Engineer: An aspartate on a helix stands out in this site, surrounded by antibody side chains. The target is a MoaD/ThiS family protein from a Candidatus Bathyarchaeota archaeon, and the binder is an antibody Fv, numbered sequentially along each chain.

Target: MMKITIKFYGIAYDKTGNREWRQELDEKTTIKLLLEKIVTKYPALGELVYGRDKKMLDYLAISINNRDILGLNGFNTVLHDGDMVFIMPPIGGG

Starting Fv: VH: DVQLVESGGGLVQPGGSRKLSCAASGFTISSNNMHWVRQAPEKGLEWVAYINKYDGPTYYADTVKGRFTISRDNPKNTLFLQMTSLRSEDTAMYYCARASYDDDEDLQTTDVWGAGTTVTVSS VL: DIQLTQSPASLAVSLGQRVTISCRASESLSDFGTNVLQWYQQKPGQPPKLLIYAASNLQSGVPARFSGSGSGTDFSLNIHPVEEDDIAMYFCQQTYKIPRTFGGGTKLEIK

Backbone model:
Amino acid sequence: MMKITIKFYGIAYDKTGNREWRQELDEKTTIKLLLEKIVTKYPALGELVYGRDKKMLDYLAISINNRDILGLNGFNTVLHDGDMVFIMPPIGGG
Amino acid sequence: DVQLVESGGGLVQPGGSRKLSCAASGFTISSNNMHWVRQAPEKGLEWVAYINKYDGPTYYADTVKGRFTISRDNPKNTLFLQMTSLRSEDTAMYYCARASYDDDEDLQTTDVWGAGTTVTVSS
Amino acid sequence: DIQLTQSPASLAVSLGQRVTISCRASESLSDFGTNVLQWYQQKPGQPPKLLIYAASNLQSGVPARFSGSGSGTDFSLNIHPVEEDDIAMYFCQQTYKIPRTFGGGTKLEIK
Repeated sequence: MMKITIKFYGIAYDKTGNREWRQELDEKTTIKLLLEKIVTKYPALGELVYGRDKKMLDYLAISINNRDILGLNGFNTVLHDGDMVFIMPPIGGG
Repeated sequence: DVQLVESGGGLVQPGGSRKLSCAASGFTISSNNMHWVRQAPEKGLEWVAYINKYDGPTYYADTVKGRFTISRDNPKNTLFLQMTSLRSEDTAMYYCARASYDDDEDLQTTDVWGAGTTVTVSS
Repeated sequence: DIQLTQSPASLAVSLGQRVTISCRASESLSDFGTNVLQWYQQKPGQPPKLLIYAASNLQSGVPARFSGSGSGTDFSLNIHPVEEDDIAMYFCQQTYKIPRTFGGGTKLEIK
């Protein structure tokens, strides 16, 4: 089990009511699997994570330890114990 | 002018039920996060329940989970707190409150409070 | 759950003096330079009223003699000069996480 800290900002904070959510996850959990768990806990985020075709949207800016997942393996990026995942709205022009 | 007015309090026996209402004016409940906060006699403030403006799930304090239900009637601009299985520990002033999101600071505040309605649970 | 500990529980001061009320959080409330902590004033027989948000920002209509400071786990509400109208309970609140929690309150009286 890995201990992961999720941080929510902007509309993600407004939709969850939480700045921080700590989770214990199975080894080799990816960002994709994490987002599935997040939407299960906070269904109000579903429309920001999934399109009508159930494909994941590239709307939310997601980083692990200050590195955007677009510079890693995207939604297939594997999490490690102690990772801090930031979930925020897109910062314009980004 | 922005206002919240609670009603429906009173004396109730243990195990009883009570539904509180909170009428809003000057703003739309459906466009705001809302919550109930209670204050037992000579005690501090305790958050009780929260309803998100995005039609998301409701949230409850552990002390009331399974017994209380927050809901709203958007056409009537009214928030509710349905209380069941009431206990003496539920005796308090119950406040309806607006949880506004501040865009600039990225945080929630409780910027509008009702005058409160008292629920007394007594044998 | 985040616990907020206020001190003192009560105090009485003379008009014109400075008052400092402490709020200590069991976990940091600071994130990207934002302090997710509010202060409320509750006068006798009245509901709470928002006084300060984000630890240091005055809510509209609040007199400048109120100020807030702090970060991390330690926060303060300052009142200077104290006036008769300030007789009230004062509560801190965190909105960092659900459940929302309040400090135990501080009762301010005037001698």

How do they meet?

Analyst: All structures and outcomes here are computed predictions, with no experimental check. That aspartate, target Asp14, contacts heavy-chain Asn33, Asn52, Lys53, Tyr54 and Tyr101. The light chain covers the target's Gly17 to Arg19 loop and the neighbouring strands. Each variant is compared with the parent, the best design so far, and its edits carry forward only if it is predicted to do better.

Engineer: What happens with heavy-chain p.Asp106Asn + light-chain p.Asp31Tyr?

Analyst: The pair is predicted to impair binding severely. In the parent, heavy-chain Asp106 forms a salt bridge with target Arg19, and light-chain Asp31 forms one with target Lys7. The variant cannot be placed reliably, so its contacts are unknown, but removing two acids that face basic residues is a plausible cause.

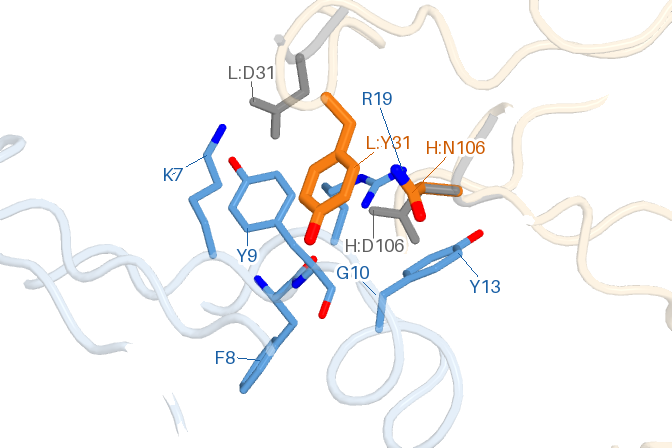
Light-chain p.Asp31Tyr + heavy-chain p.Asp106Asn on the parent's pose, with old side chains gray, new ones orange, and target residues including Lys7, Tyr9 and Arg19 blue. These views use one predicted model apiece and draw its polar contacts as dashes; the description keeps to bonds found in a majority of the models.

Engineer: And heavy-chain p.Tyr54Gly + heavy-chain p.Tyr101Lys + light-chain p.Asp31Phe?

Analyst: This is predicted to be highly damaging. It removes two rings that rest against target Asp14, along with the acid paired with target Lys7. No dependable pose emerges, and the three effects cannot be separated.

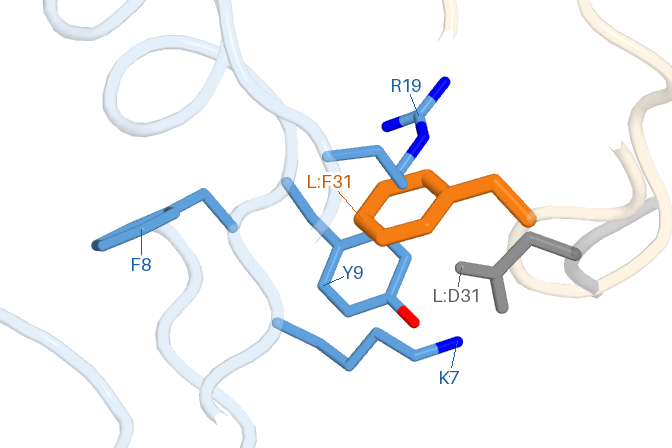
Light-chain p.Asp31Phe, overlaid on the parent's pose, near target Lys7, Tyr9 and Arg19.

Engineer: How does heavy-chain p.Tyr54Phe + light-chain p.Tyr96Arg fare?

Analyst: It is predicted to impair binding greatly. Heavy-chain Phe54 keeps its packing but lacks the hydroxyl that bonded to target Asp14. Light-chain Arg96 gains a salt bridge to target Glu20, yet puts a positive charge beside target Lys7, where tyrosine made a hydrogen bond. The new ion pair apparently cannot cover these costs.

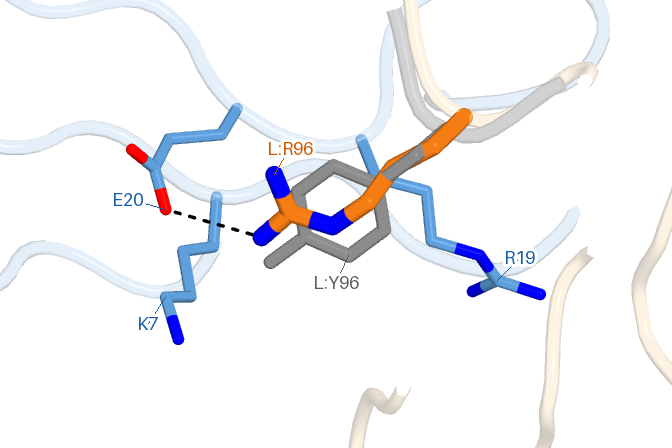
Light-chain p.Tyr96Arg with target Lys7, Arg19 and Glu20.

Engineer: What about light-chain p.Glu27Leu + light-chain p.Arg100Gln?

Analyst: Together they are predicted to be very damaging. Leucine removes a like-charge approach to target Glu20 but gives up the salt bridge to target Arg22. Glutamine, shorter than arginine, loses the hydrogen bond to the target's Gly17 backbone. Either loss could matter.

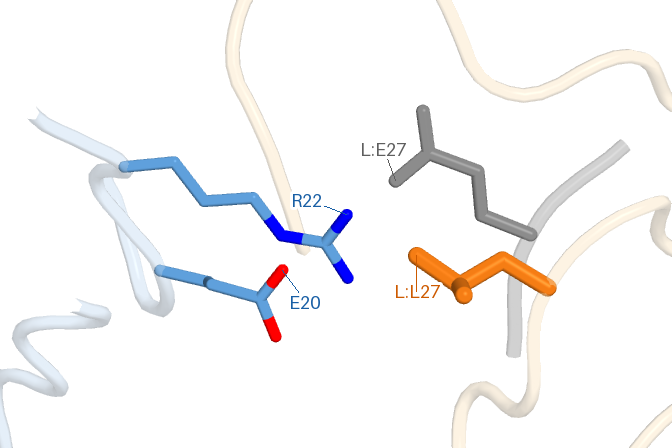
Light-chain p.Glu27Leu beside target Glu20 and Arg22.

Engineer: What comes of heavy-chain p.Tyr54Phe + heavy-chain p.Tyr101Arg?

Analyst: These edits are predicted to impair binding. Both tyrosines lay against target Asp14, and neither replacement holds a lasting contact. Heavy-chain Asp106 also loses its salt bridge to target Arg19, suggesting that the disturbance spreads along CDR-H3.

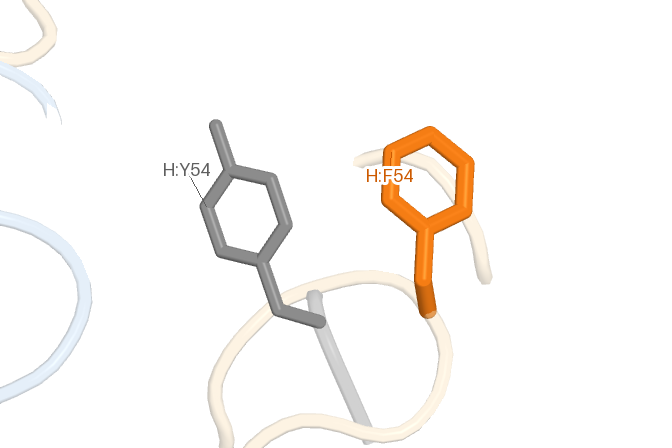
Heavy-chain p.Tyr54Phe, with the parent overlaid on the variant's pose and no target residue near enough to draw.

Engineer: And heavy-chain p.Tyr101Lys + light-chain p.Tyr96Trp?

Analyst: That combination is predicted to be damaging. Lysine does not reproduce the ring's packing over target Gly10, Tyr13 and Asp14. Tryptophan still lies against target Arg19 and Glu20 but drops the hydrogen bond to Lys7. Again, heavy-chain Asp106 loses its salt bridge.

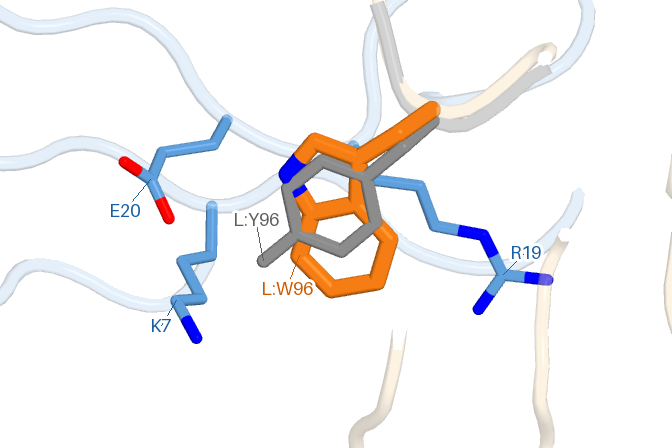
Light-chain p.Tyr96Trp among target Lys7, Arg19 and Glu20.

Engineer: How about heavy-chain p.Tyr54Arg + heavy-chain p.Gln108Phe + light-chain p.Tyr96Trp?

Analyst: Binding is predicted to be badly impaired. The original residues hydrogen-bond to target Asp14, Tyr13 and Lys7, respectively. Arginine might seem a natural partner for that aspartate, but without a trustworthy pose there are no new contacts to explain the result.

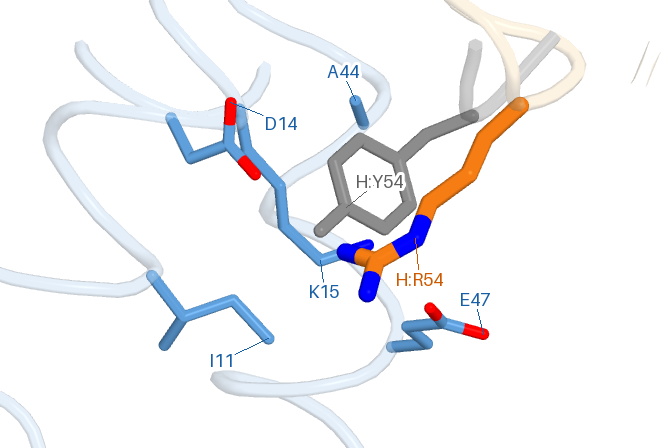
Heavy-chain p.Tyr54Arg on the parent's pose, near target Ile11, Asp14 and Lys15.

Engineer: What does heavy-chain p.Asp106Gly + light-chain p.Thr95Val + light-chain p.Ile98Tyr do?

Analyst: It is predicted to be severely damaging, and its placement is uncertain. Glycine removes the carboxylate that engaged target Arg19 and the Gly10 backbone, and may loosen the loop. The light-chain positions bonded to target Tyr13 and Asn18 through their backbones, which different side chains could shift.

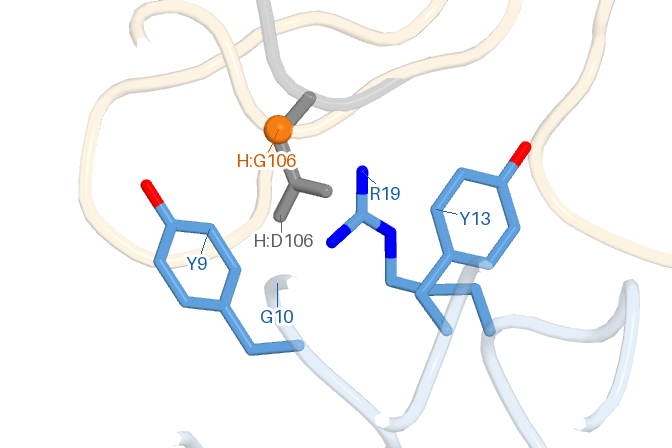
Heavy-chain p.Asp106Gly with target Tyr9, Gly10, Tyr13 and Arg19.

Engineer: And heavy-chain p.Tyr101Asn + light-chain p.Ile98Leu?

Analyst: This variant is predicted to impair binding sharply. Leucine preserves isoleucine's contacts with target Gly17 and Asn18, whereas asparagine loses the ring's packing on target Gly10, Tyr13 and Asp14. That makes the heavy-chain edit the likelier cause.

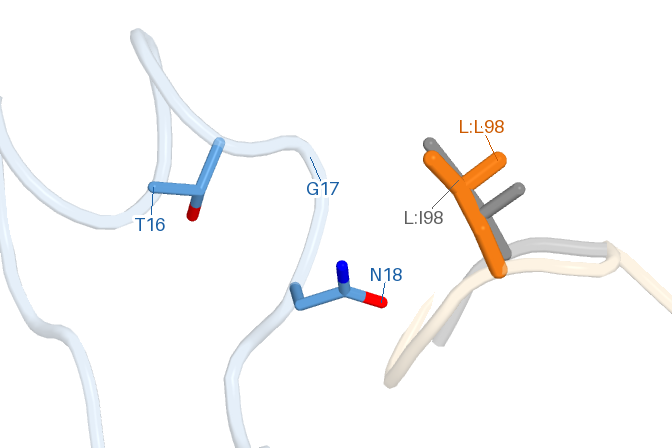
Light-chain p.Ile98Leu beside target Thr16, Gly17 and Asn18.

Engineer: What about light-chain p.Val36Glu + light-chain p.Thr95Ile?

Analyst: The two are predicted to be highly damaging. In the parent, light-chain Val36 only grazes target Tyr13 and Arg19, while the light-chain Thr95 backbone bonds to that tyrosine. Crowding or a partly buried charge is conceivable, but no reliable pose is available to show either.

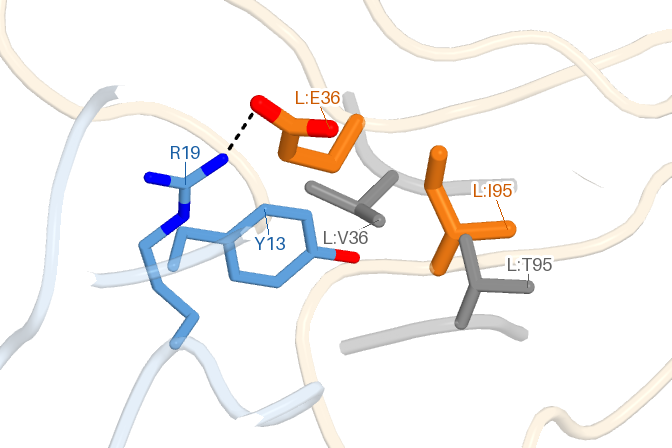
Light-chain p.Thr95Ile + light-chain p.Val36Glu near target Tyr13 and Arg19.

Engineer: How does heavy-chain p.Tyr54Asp + light-chain p.Phe32Tyr + light-chain p.Tyr96Asp fare?

Analyst: It is predicted to impair binding greatly. Heavy-chain Asp54 loses contact with target Asp14, perhaps through repulsion. Light-chain Tyr32 stays on target Tyr9 but exchanges Phe86 for Lys7. Light-chain Asp96 gains a salt bridge to target Arg19 while losing Lys7 and Glu20, so neither charge tried there reproduces tyrosine's contacts.

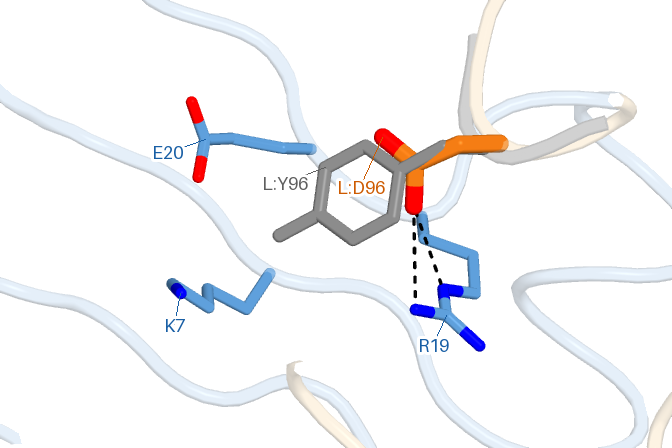
Light-chain p.Tyr96Asp with target Lys7, Arg19 and Glu20.

Engineer: And heavy-chain p.Lys53Arg + light-chain p.Ile98Leu?

Analyst: This pair is predicted to improve binding, and the variant becomes the parent. Arginine keeps the salt bridge to target Asp14, possibly with better geometry, since its guanidinium can engage both carboxylate oxygens. Leucine retains the contacts with target Gly17 and Asn18, while light-chain Lys97 shifts from target Glu20 to Asn18. The contacts change too little to credit either edit.

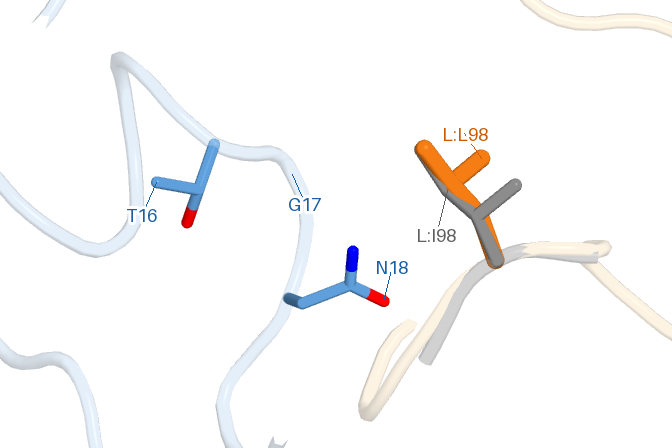
Light-chain p.Ile98Leu near target Thr16, Gly17 and Asn18.

Engineer: What comes of heavy-chain p.Glu105Val + light-chain p.Lys97Val?

Analyst: The combination is predicted to be advantageous, so both valines join the parent. Light-chain Val97 rests against target Glu20, whereas lysine lay against Asn18. Heavy-chain position 105 has no persistent target contact before or after. The contacts offer no clear explanation for the gain.

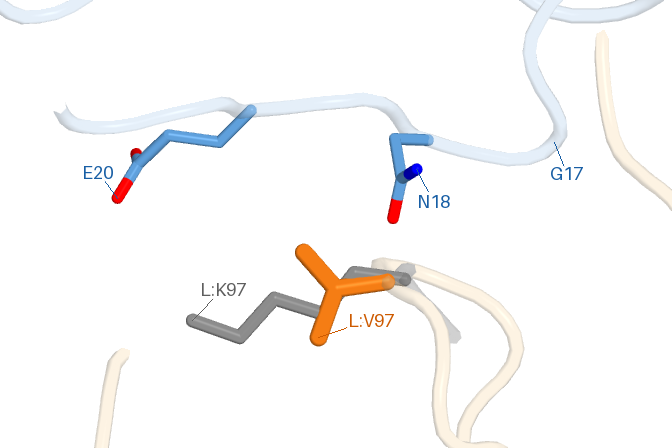
Light-chain p.Lys97Val with target Gly17, Asn18 and Glu20.

Engineer: How about heavy-chain p.Arg53Tyr + heavy-chain p.Tyr54Phe + heavy-chain p.Gln108Tyr?

Analyst: These are predicted to be very damaging. Target Asp14 loses its salt bridge from heavy-chain Arg53 and its hydrogen bonds from heavy-chain Tyr54 and Asn33. The new heavy-chain Tyr53 and Phe54 contact target Lys15 and Ala44, respectively. Heavy-chain Tyr108 does bond to the aspartate, but seemingly cannot replace the original network.

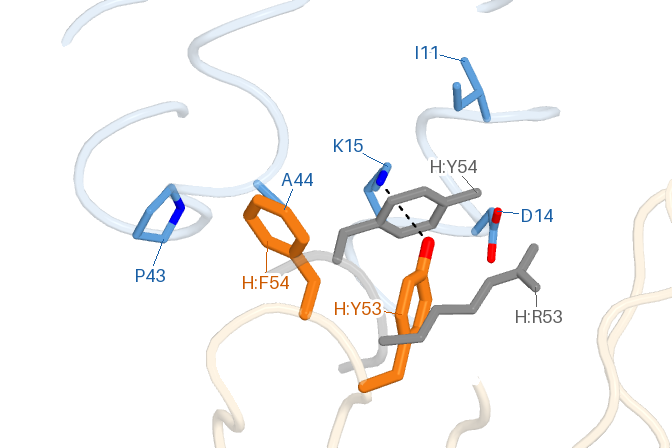
Heavy-chain p.Tyr54Phe + heavy-chain p.Arg53Tyr near target Asp14, Lys15 and Ala44.

Engineer: What does heavy-chain p.Tyr50Trp + heavy-chain p.Pro57Thr + light-chain p.Val36Ala do?

Analyst: It is predicted to improve binding, and all three edits carry forward. Heavy-chain Tyr50 hardly reached the target, whereas the larger tryptophan lies against target Thr16 and Gly17. Glycine leaves backbone exposed, which plausibly suits a flat ring. Threonine eases away from target Pro43, and alanine makes no lasting contact. Heavy-chain Asn33 and Asp55 gain hydrogen bonds to the target backbone at Asp14 and Ala44, respectively, though heavy-chain Asn52 loses its own to Asp14. No single edit is isolated as the cause.

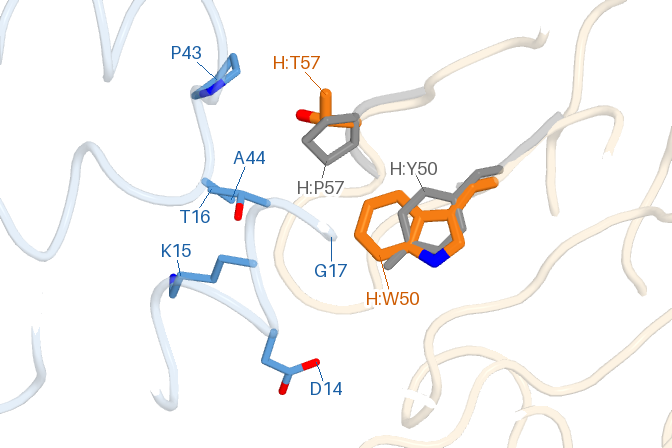
Heavy-chain p.Tyr50Trp + heavy-chain p.Pro57Thr with target Thr16, Gly17 and Pro43.

Engineer: And heavy-chain p.Gln108Phe + light-chain p.Asp31Glu?

Analyst: Binding is predicted to be severely impaired. Glutamate keeps the bonds to target Lys7 and Tyr9 but no longer rests on Arg19. Phenylalanine spreads over target Tyr13, Asp14 and Gly17 while losing the backbone hydrogen bond to Tyr13. Heavy-chain Asn33 loses both bonds to target Asp14, so the ring may be crowding a polar network.

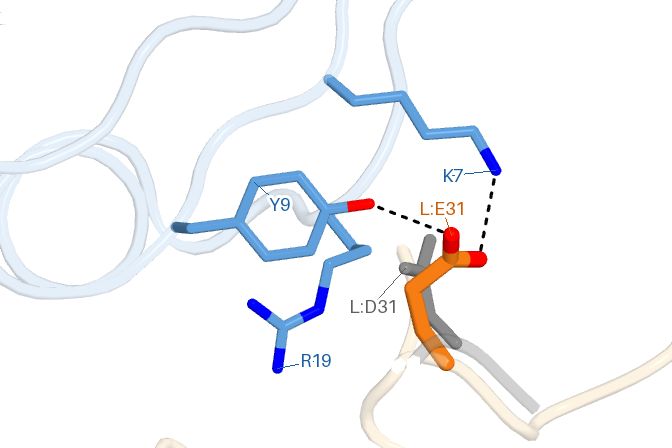
Light-chain p.Asp31Glu beside target Lys7, Tyr9 and Arg19.

Engineer: What about heavy-chain p.Arg53Leu + heavy-chain p.Thr57Ile + light-chain p.Arg100Trp?

Analyst: This set is predicted to be damaging. Isoleucine reaches target Ala44, and tryptophan keeps the hydrogen bond to the target's Gly17 backbone while adding packing there. Leucine, however, cannot form the salt bridge to target Asp14, and heavy-chain Asp55 loses its hold on target Ala44. The polar losses seem to outweigh the extra packing.

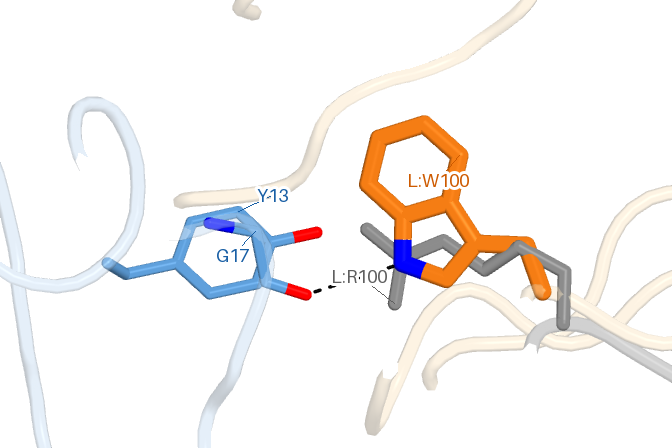
Light-chain p.Arg100Trp with target Tyr13 and Gly17.

Engineer: Which design comes out best overall?

Analyst: It carries heavy-chain p.Tyr50Trp + p.Lys53Arg + p.Pro57Thr + p.Glu105Val and light-chain p.Val36Ala + p.Lys97Val + p.Ile98Leu. Together these are predicted to improve binding greatly over the start, with a confidently modelled interface.

Final Fv: VH: DVQLVESGGGLVQPGGSRKLSCAASGFTISSNNMHWVRQAPEKGLEWVAWINRYDGTTYYADTVKGRFTISRDNPKNTLFLQMTSLRSEDTAMYYCARASYDDDVDLQTTDVWGAGTTVTVSS VL: DIQLTQSPASLAVSLGQRVTISCRASESLSDFGTNALQWYQQKPGQPPKLLIYAASNLQSGVPARFSGSGSGTDFSLNIHPVEEDDIAMYFCQQTYVLPRTFGGGTKLEIK

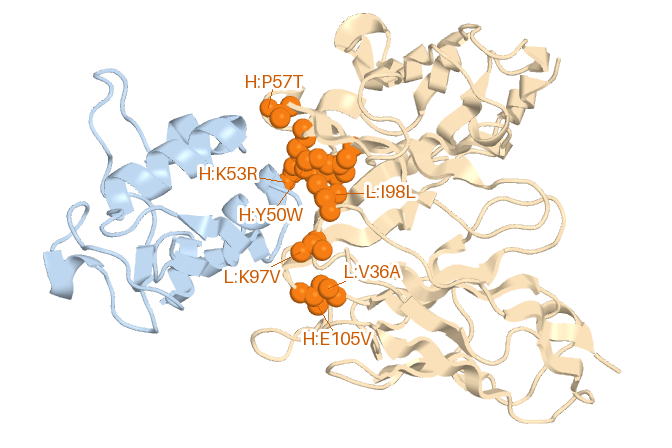
The whole final complex, with the target pale blue, the binder pale orange, and side chains that differ from the start as orange spheres.

Engineer: So what does this target want from a binder?

Analyst: The predictions favor surrounding target Asp14 with a positive charge at heavy-chain position 53 and hydrogen bond donors at heavy-chain Asn33 and Tyr54. They also favor the ring of heavy-chain Tyr101 over target Gly10 and Tyr13, with glutamine nearby at heavy-chain position 108.

Target Arg19 and Lys7 appear best served by aspartates at heavy-chain 106 and light-chain 31, and target Arg22 by light-chain Glu27. Neutral light-chain Tyr96 suits the mixed charges, bonding to both target Lys7 and Glu20 in the final model. Around target Gly17, the favored arrangement combines packing from heavy-chain Trp50 and light-chain Leu98 with a hydrogen bond from light-chain Arg100.

Because the edits come in groups, these preferences are inferences. The predictions favor conservative swaps and changes at lightly engaged positions. They argue against replacing the contacting tyrosines, putting an aromatic at heavy-chain 108, or trading established salt bridges for hydrophobic bulk.